# Side-chain replacements in a minibinder against a PadR family regulator

An exposed tyrosine, offering both an aromatic face and a hydrogen-bonding hydroxyl, distinguished the largely helical site on the target, a PadR family transcriptional regulator from unclassified Candidatus Micrarchaeota. All structures and outcomes described here were computational predictions, untested by experiment.

Target sequence: MKAQESKALRRLKESLTTGNLWLSILTLLKKRDCYAYEISPLIKKQFGFEMNLIMGYLVLYKMEADGLISSYHMERKKYYKIIPFGKKQLENGKKLLTSTAARFG

Starting minibinder, 89 residues: SKKELLRKLKALVKEYEEKGEFPIKEGSEELREIMEVLVKKLGDSEDITKELFYKVIKEAPPEILEKMVKELLEMLEEYRKEKAEAEAQ

In silico complex, binder last:
Amino acid sequence: MKAQESKALRRLKESLTTGNLWLSILTLLKKRDCYAYEISPLIKKQFGFEMNLIMGYLVLYKMEADGLISSYHMERKKYYKIIPFGKKQLENGKKLLTSTAARFG
Amino acid sequence: SKKELLRKLKALVKEYEEKGEFPIKEGSEELREIMEVLVKKLGDSEDITKELFYKVIKEAPPEILEKMVKELLEMLEEYRKEKAEAEAQ
Repeated sequence: MKAQESKALRRLKESLTTGNLWLSILTLLKKRDCYAYEISPLIKKQFGFEMNLIMGYLVLYKMEADGLISSYHMERKKYYKIIPFGKKQLENGKKLLTSTAARFG
Repeated sequence: SKKELLRKLKALVKEYEEKGEFPIKEGSEELREIMEVLVKKLGDSEDITKELFYKVIKEAPPEILEKMVKELLEMLEEYRKEKAEAEAQ
């Protein structure tokens, strides 16, 4: 049973998870290319939250359109790969989170 | 009710498996409600459109699409519950 949490903390958790799925997805893809379907269980395993499939796929499509990742097909499966701009954006996002957290003391 | 929604979900999944057609049709009230939820959760900056939604649905493998249908019906139930509660206040 999880500890009770405030609505404010829950909103923060949602913002850092489902509200910014690109961070979690890029972290997974930095390790290896992934078939889209396996991303949901990997996110649960590594980050401890459920990824809504439809939102995850929409975000993947937008991430590709934004130049963070690319895709290719292998054996009727669509795989995603992090590319250089995506790696840079992930590092920038991590720096932003770290510096922001430091400002809270 | 939740039991009634789950019964409808099972029937829709079965129909999808038999016909291979996505059960939420263009122009339907269900699609409009789904798009409202998605835009709200992802925000205008993600530029979510009906075209993008249908592209994702069209390209999804069958086993993934079945799970997506279940998730979409659950999203609709939650949306309608929240709307009903807001109108009652």

That tyrosine, target Tyr61, adjoined a hydrophobic stretch comprising Leu53, Ile54, Met55, Tyr57 and Leu58. Binder helix 2 covered target Ile54, Met55 and Leu58, while helix 3 crossed Tyr57, Leu58 and Tyr61. Helix 4 met target Tyr37 and the segment beginning at Asn52. Each candidate carried replacements in the binder and was compared with its parent, the best design up to that point.

## 1. K55P/V56A/L72S

Computed binding fell sharply with K55P/V56A/L72S. In the parent, binder Lys55 lay against target Tyr61, Val56 against target Tyr57, Leu58 and Tyr61, and Leu72 against target Ile54. The candidate could not be placed reliably. Proline may have disrupted helix 3 while the smaller side chains removed hydrophobic surface, but these effects were inseparable.

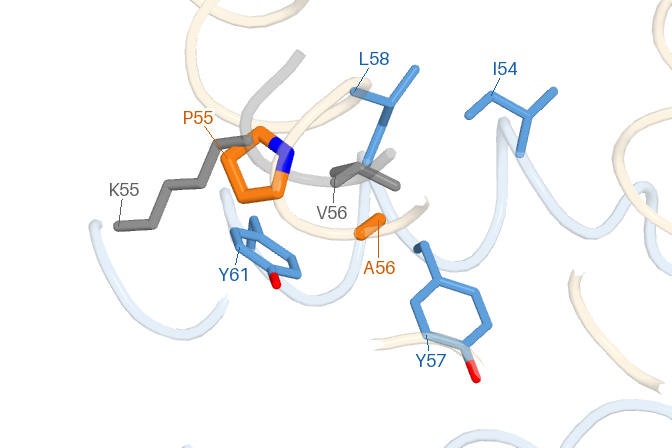
V56A and K55P overlaid on the parent's pose, with old side chains gray, new ones orange, and target Ile54, Tyr57, Leu58 and Tyr61 blue. These views use one predicted model apiece and draw its polar contacts as dashes; a bond that most other predictions lack is treated as absent in the text.

## 2. K55S

K55S gave a better predicted binder, which became the parent. Serine preserved this helix 3 position's contact with target Tyr61, and binder Asp44 gained a salt bridge to target Lys62. The new charge pair may have contributed more than the serine itself.

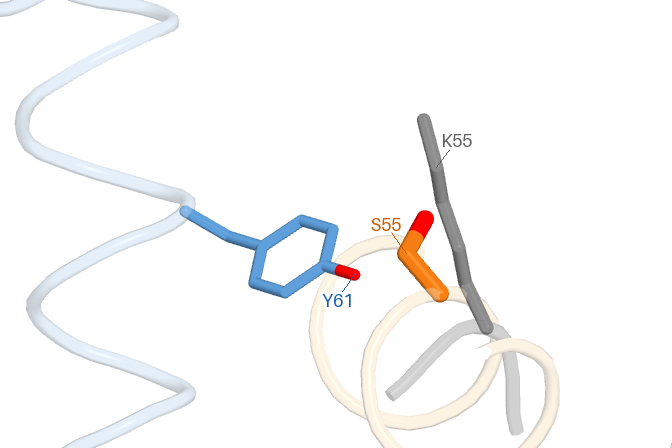
K55S beside target Tyr61.

## 3. F53Y

With F53Y, the modelled interaction became much weaker. The helix 3 phenylalanine had rested on target Ile54, whereas tyrosine only grazed target Leu58. Binder Leu38 also lost hold of Ile54, suggesting that the added hydroxyl was poorly accommodated in this nonpolar cluster.

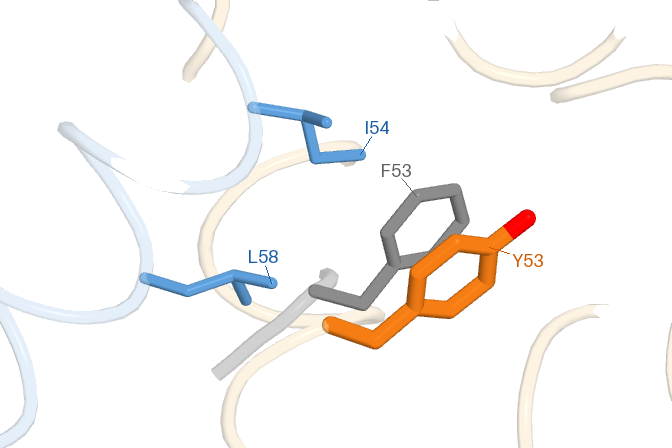
F53Y with target Ile54 and Leu58.

## 4. L42F/E59K/E71M

The predicted effect of L42F/E59K/E71M was strongly negative, and no dependable binding geometry emerged. Binder Leu42 had covered target Met55 and Leu58. Of the binder's two affected glutamates, Glu59 had hydrogen-bonded to target Tyr61 and paired with Lys78, while Glu71 had bonded to the target backbone at Leu53 and Ile54. Added bulk, reversed charge and lost hydrogen bonds were all plausible causes.

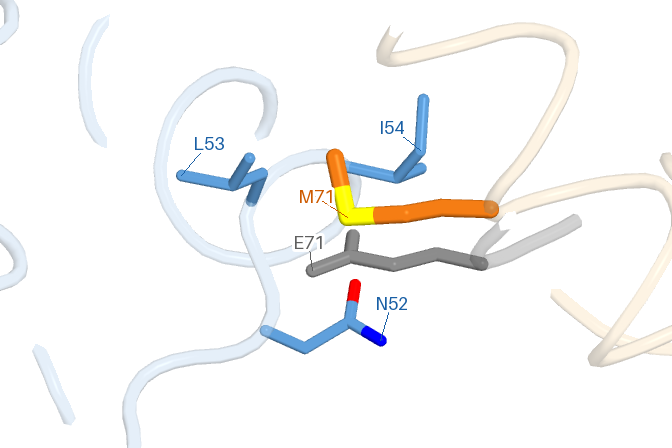
E71M superimposed on the parent's pose, with target Asn52, Leu53 and Ile54.

## 5. L42I/E59M/E71D

L42I/E59M/E71D produced a far poorer predicted binder. Binder Ile42 retained target Leu58 but lost Met55, which binder Met75 now touched. Methionine at 59 met target Lys78 without either former polar bond. The shorter acid at 71 kept the backbone hydrogen bond to target Leu53 but not Ile54, so reach may have mattered, although no replacement was isolated.

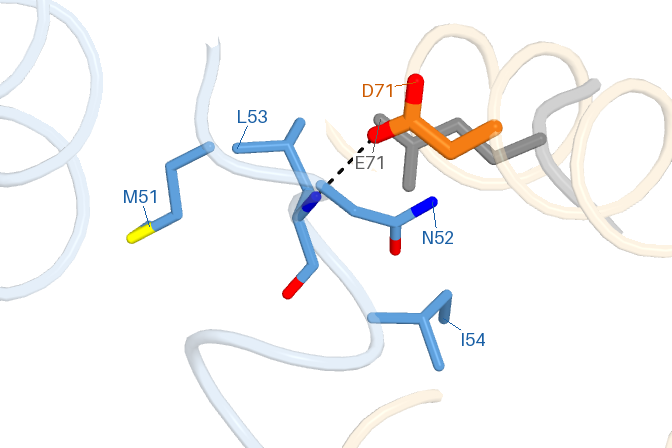
E71D near target Met51, Asn52, Leu53 and Ile54.

## 6. L38F/L52M/V56Y

L38F/L52M/V56Y sent computed binding steeply down. Binder Phe38 lost target Met55, and binder Met52 exchanged target Lys62 for Leu58. Tyrosine at 56 gained a backbone hydrogen bond with target Tyr37 but relinquished Leu58 and Tyr61. The ring was possibly too large for valine's central place, though the other replacements could also have been responsible.

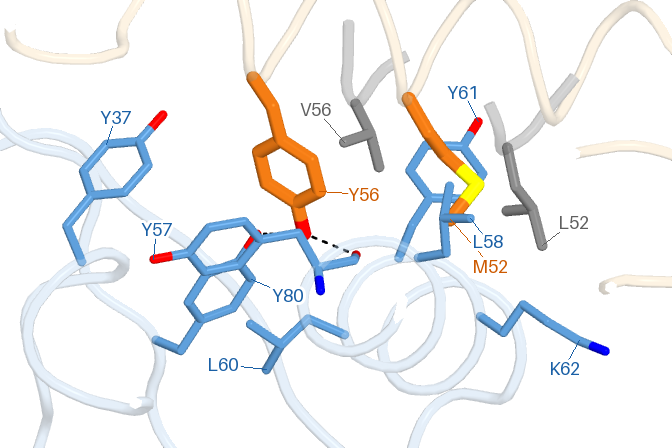
V56Y and L52M among target residues including Tyr37, Tyr57, Leu58, Tyr61 and Lys62.

## 7. L52I

The modelled interaction grew stronger with L52I, which was carried forward alongside K55S. In the parent, this helix 3 leucine touched target Tyr61 and Lys62; isoleucine kept both and also reached Leu58. Because the two residues are isomers, the benefit probably came from shape, with branching nearer the backbone fitting this surface more closely.

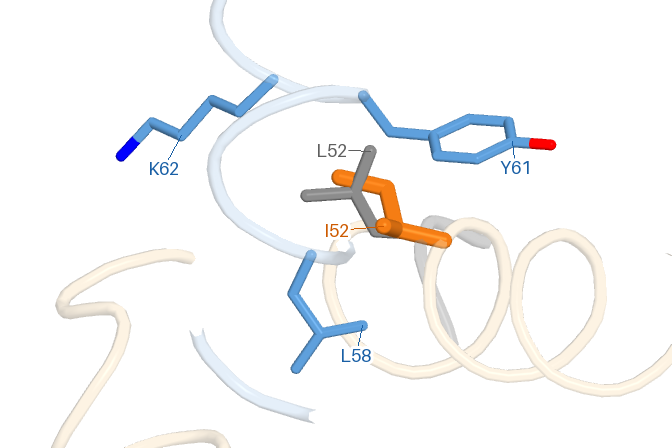
L52I against target Leu58, Tyr61 and Lys62.

## 8. M68F

M68F had a negative predicted effect. Phenylalanine on helix 4 met the same target residues as methionine, Leu53, Ile54 and Tyr57, but the binder moved. Although contacts formed elsewhere, helix 2 lost some with target Met55, Leu58 and Lys62. In this parent, fitting the rigid ring apparently came at that helix's expense.

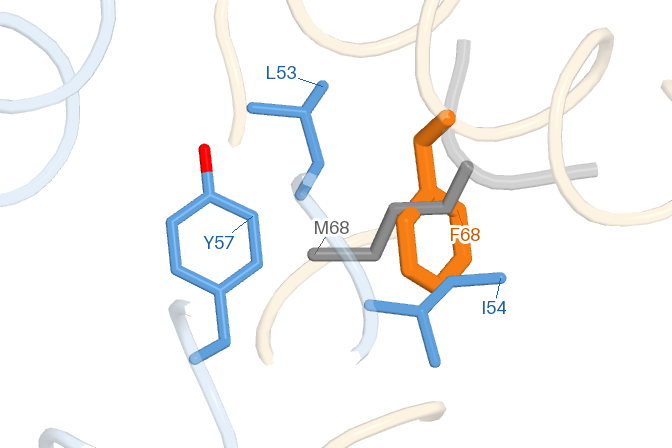
M68F with target Leu53, Ile54 and Tyr57.

## 9. E71H

Computed binding went down with E71H. Histidine remained against target Asn52 and Leu53 and bonded to the Leu53 backbone, but the bond to Ile54 disappeared. Binder Glu59 also lost its hydrogen bond to target Tyr61. A carboxylate, with two accepting oxygens, was probably better suited to spanning adjacent backbone amides.

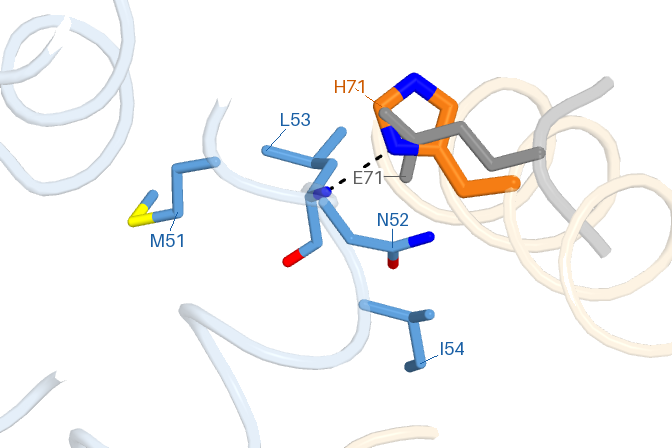
E71H beside target Met51, Asn52, Leu53 and Ile54.

## 10. I64Y

The I64Y candidate was a poorer predicted binder. Tyrosine on helix 4 retained isoleucine's contact with target Tyr37 and added Leu53, while binder Met75 reached target Met55. These added contacts left the decline unexplained.

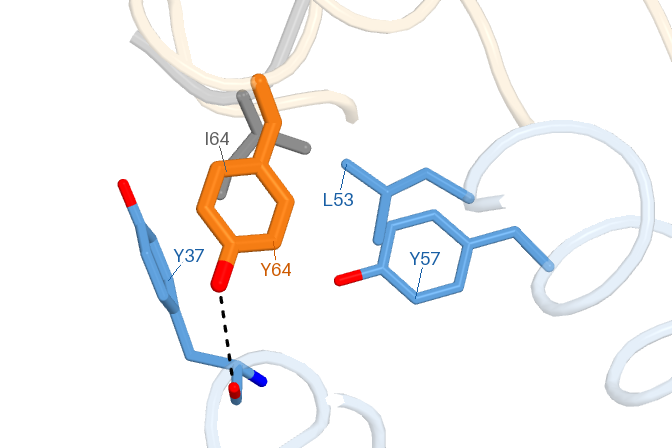
I64Y near target Tyr37, Leu53 and Tyr57.

## 11. K41M/D44N/K67A

K41M/D44N/K67A greatly weakened the modelled interaction. Binder Met41 still met target Met55, but neutral Asn44 in the binder's loop lost the salt bridge to target Lys62, and alanine at 67 scarcely reached target Leu53. Helix 3 also shed contacts with target Tyr61 and Lys62. The result was consistent with a useful role for the salt bridge, without isolating it.

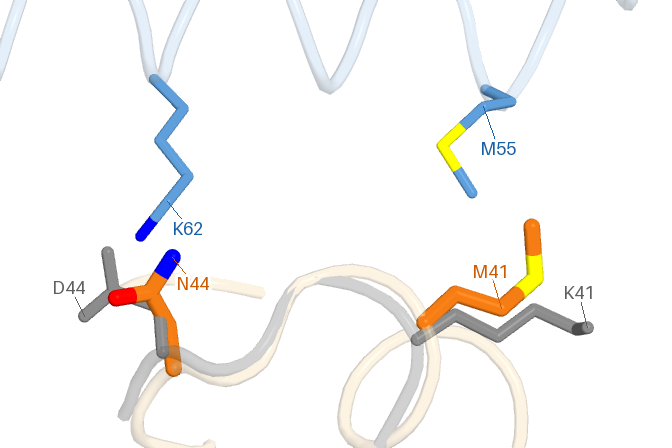
K41M and D44N with target Met55 and Lys62, the parent overlaid on the candidate's pose.

## 12. P61V

For P61V, the predicted effect was large and negative. The binder's loop proline had leaned on target Tyr37, whereas valine found no lasting partner. Binder Leu42 lost target Lys62, and binder Glu59 its hydrogen bond to target Tyr61. Proline's restricted backbone may have helped to align helices 3 and 4.

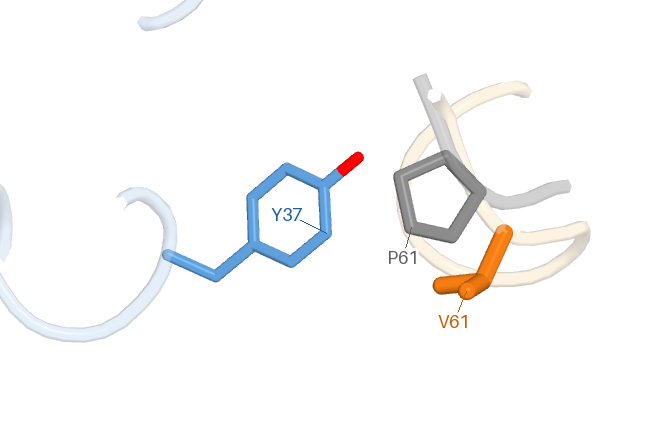
P61V beside target Tyr37.

## 13. E59L

Computed binding dropped markedly after E59L. Leucine could reproduce neither glutamate's hydrogen bond to target Tyr61 nor its salt bridge to Lys78, and binder Val56 also parted from Tyr61. A nonpolar side chain seemed ill suited to this polar edge of the site.

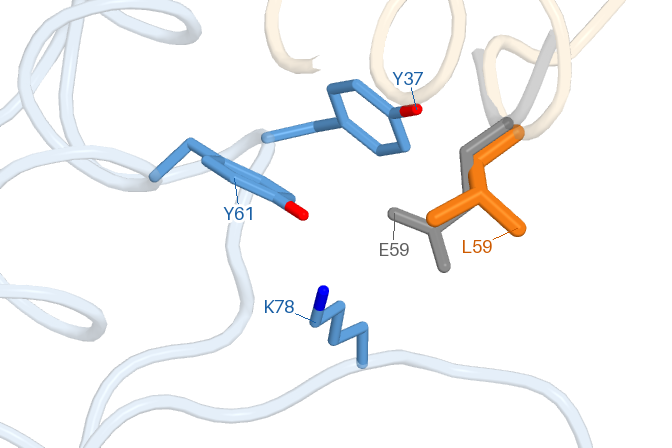
E59L with target Tyr37, Tyr61 and Lys78.

## 14. L42R

L42R made the modelled interaction weaker. The helix 2 leucine had lain against target Leu58 and Lys62. Arginine kept the Leu58 contact and hydrogen-bonded to its backbone, but brought positive charge near Lys62. Repulsion may have outweighed the new bond.

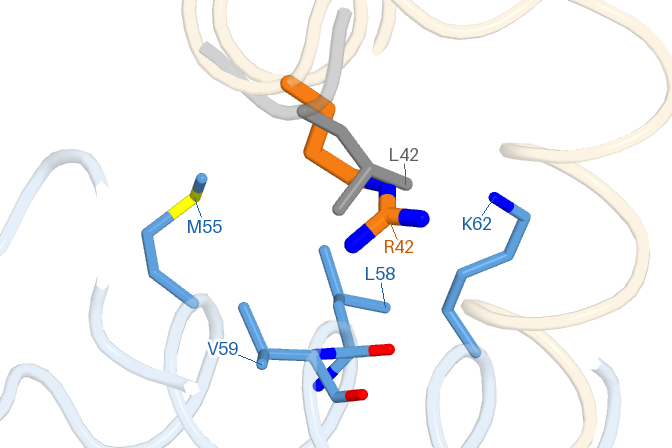
L42R among target Met55, Leu58, Val59 and Lys62.

## 15. F53V/E59V/I64F

A much poorer predicted binder resulted from F53V/E59V/I64F. In the parent, binder Phe53 touched target Ile54 and Leu58, Glu59 bonded to target Tyr61 and Lys78, and Ile64 met target Tyr37. The candidate's placement was too uncertain to interpret, although each position had already proved sensitive to a different single replacement.

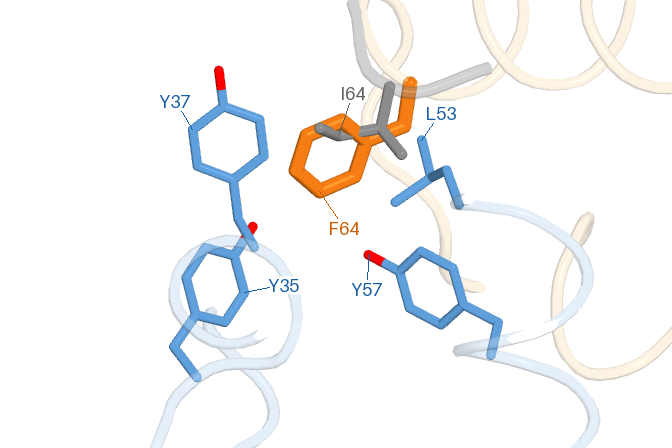
I64F with target Tyr35, Tyr37, Leu53 and Tyr57.

## 16. E17D/S55R/M68F

Computed binding went up with E17D/S55R/M68F, and this candidate became the parent. Position 17 on helix 1 had no persistent target contact before or after. Binder Arg55 lay against target Tyr61, as serine had, and binder Phe68 retained target Leu53, Ile54 and Tyr57.

Helix 4 engaged more broadly, its Ile64 reaching target Tyr57 and its Met75 reaching target Asn52 and Met55. This may have offset the loss of binder Glu59's polar bonds and of the contact between binder Pro61 and target Tyr37. Since M68F alone had been unfavorable, the accompanying replacements apparently either compensated for it or altered its fit.

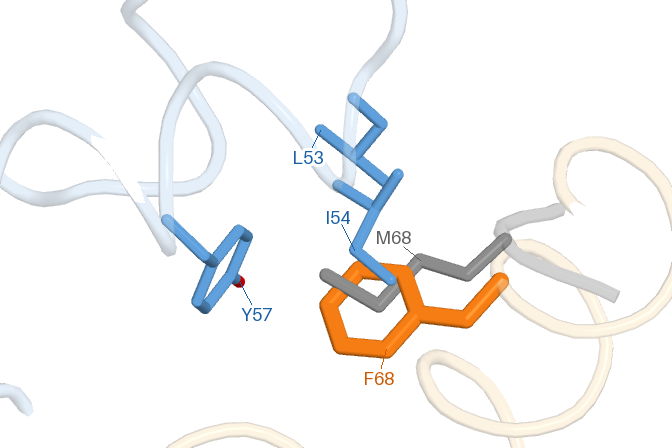
M68F against target Leu53, Ile54 and Tyr57.

## 17. I64L/F68V/L72Y

The modelled interaction was far weaker with I64L/F68V/L72Y, all on helix 4. Binder Leu64 traded target Tyr57 for Leu53, valine at 68 kept only target Ile54, and tyrosine at 72 stayed on Ile54. The binder shifted and lost packing around target Lys62. Reduced coverage of target Tyr57 was one possible cause among several.

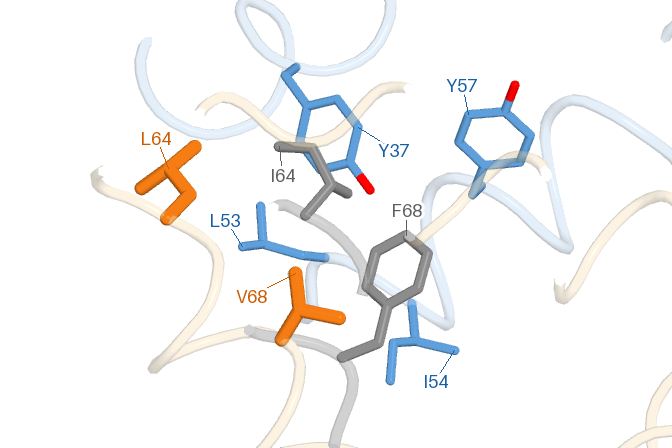
F68V and I64L with target Tyr37, Leu53, Ile54 and Tyr57.

## 18. F68T

F68T had a strongly negative predicted effect. Threonine touched target Ile54 but no longer reached Leu53 or Tyr57, and new Ile54 contacts from binder Phe53 and Val56 did not compensate. The position appeared to need a large hydrophobic side chain to span the patch.

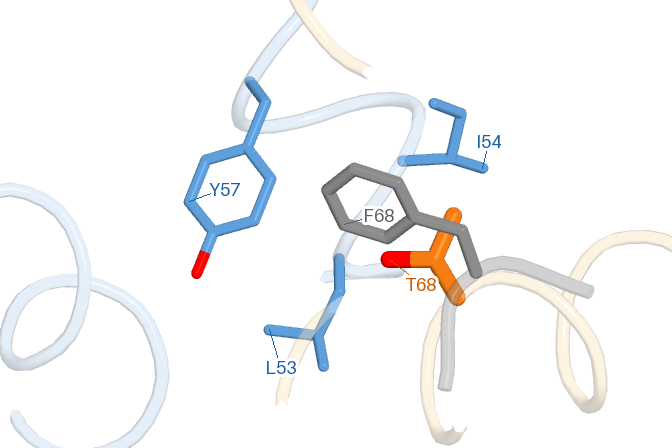
F68T near target Leu53, Ile54 and Tyr57.

## 19. F53V

F53V lowered computed binding substantially. In this parent, the binder's Phe53 only brushed target Ile54 and Leu58, and valine made no sustained contact. The binder nevertheless repositioned, losing helix 2 contacts with target Met55, Leu58 and Val59 and bringing its Arg55 near the like-charged target Lys78. The phenyl ring may therefore have served mainly to support the binder's helices.

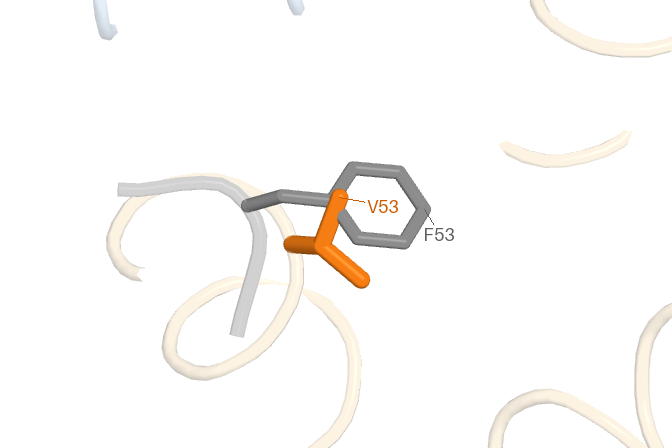
F53V, with the parent overlaid on the candidate's pose.

## The resulting design and the preferences of the site

Candidate 16 was the best overall. Differing from the start by E17D/L52I/K55R/M68F, it was a far better predicted binder, with a confidently modelled interface.

Final sequence: SKKELLRKLKALVKEYDEKGEFPIKEGSEELREIMEVLVKKLGDSEDITKEIFYRVIKEAPPEILEKFVKELLEMLEEYRKEKAEAEAQ

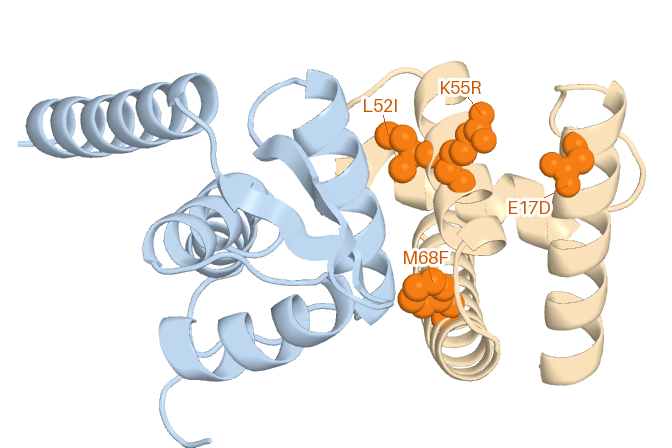
The final complex, with the target pale blue, the binder pale orange, and side chains differing from the start as orange spheres.

The predictions favored closely fitted hydrophobic coverage. Binder Leu38, Leu42, Ile52 and Val56 surrounded target Leu58, with isoleucine preferred over leucine at 52. Target Leu53, Ile54 and Tyr57 called for a large nonpolar residue at binder position 68: methionine, or phenylalanine in the company of Asp17 and Arg55. Target Tyr61 accepted serine or arginine at binder position 55.

Around this core, the favored design had Glu71 reaching the target backbone at Leu53 and Ile54, and Asp44 pairing with target Lys62. The predictions also favored keeping binder Phe53, Glu59, Pro61 and Ile64, although only the last remained in firm contact with the target. They disfavored small residues at 68, positive charge at 42, leucine at 59 and tyrosine at 53 or 64, even where a replacement added a contact.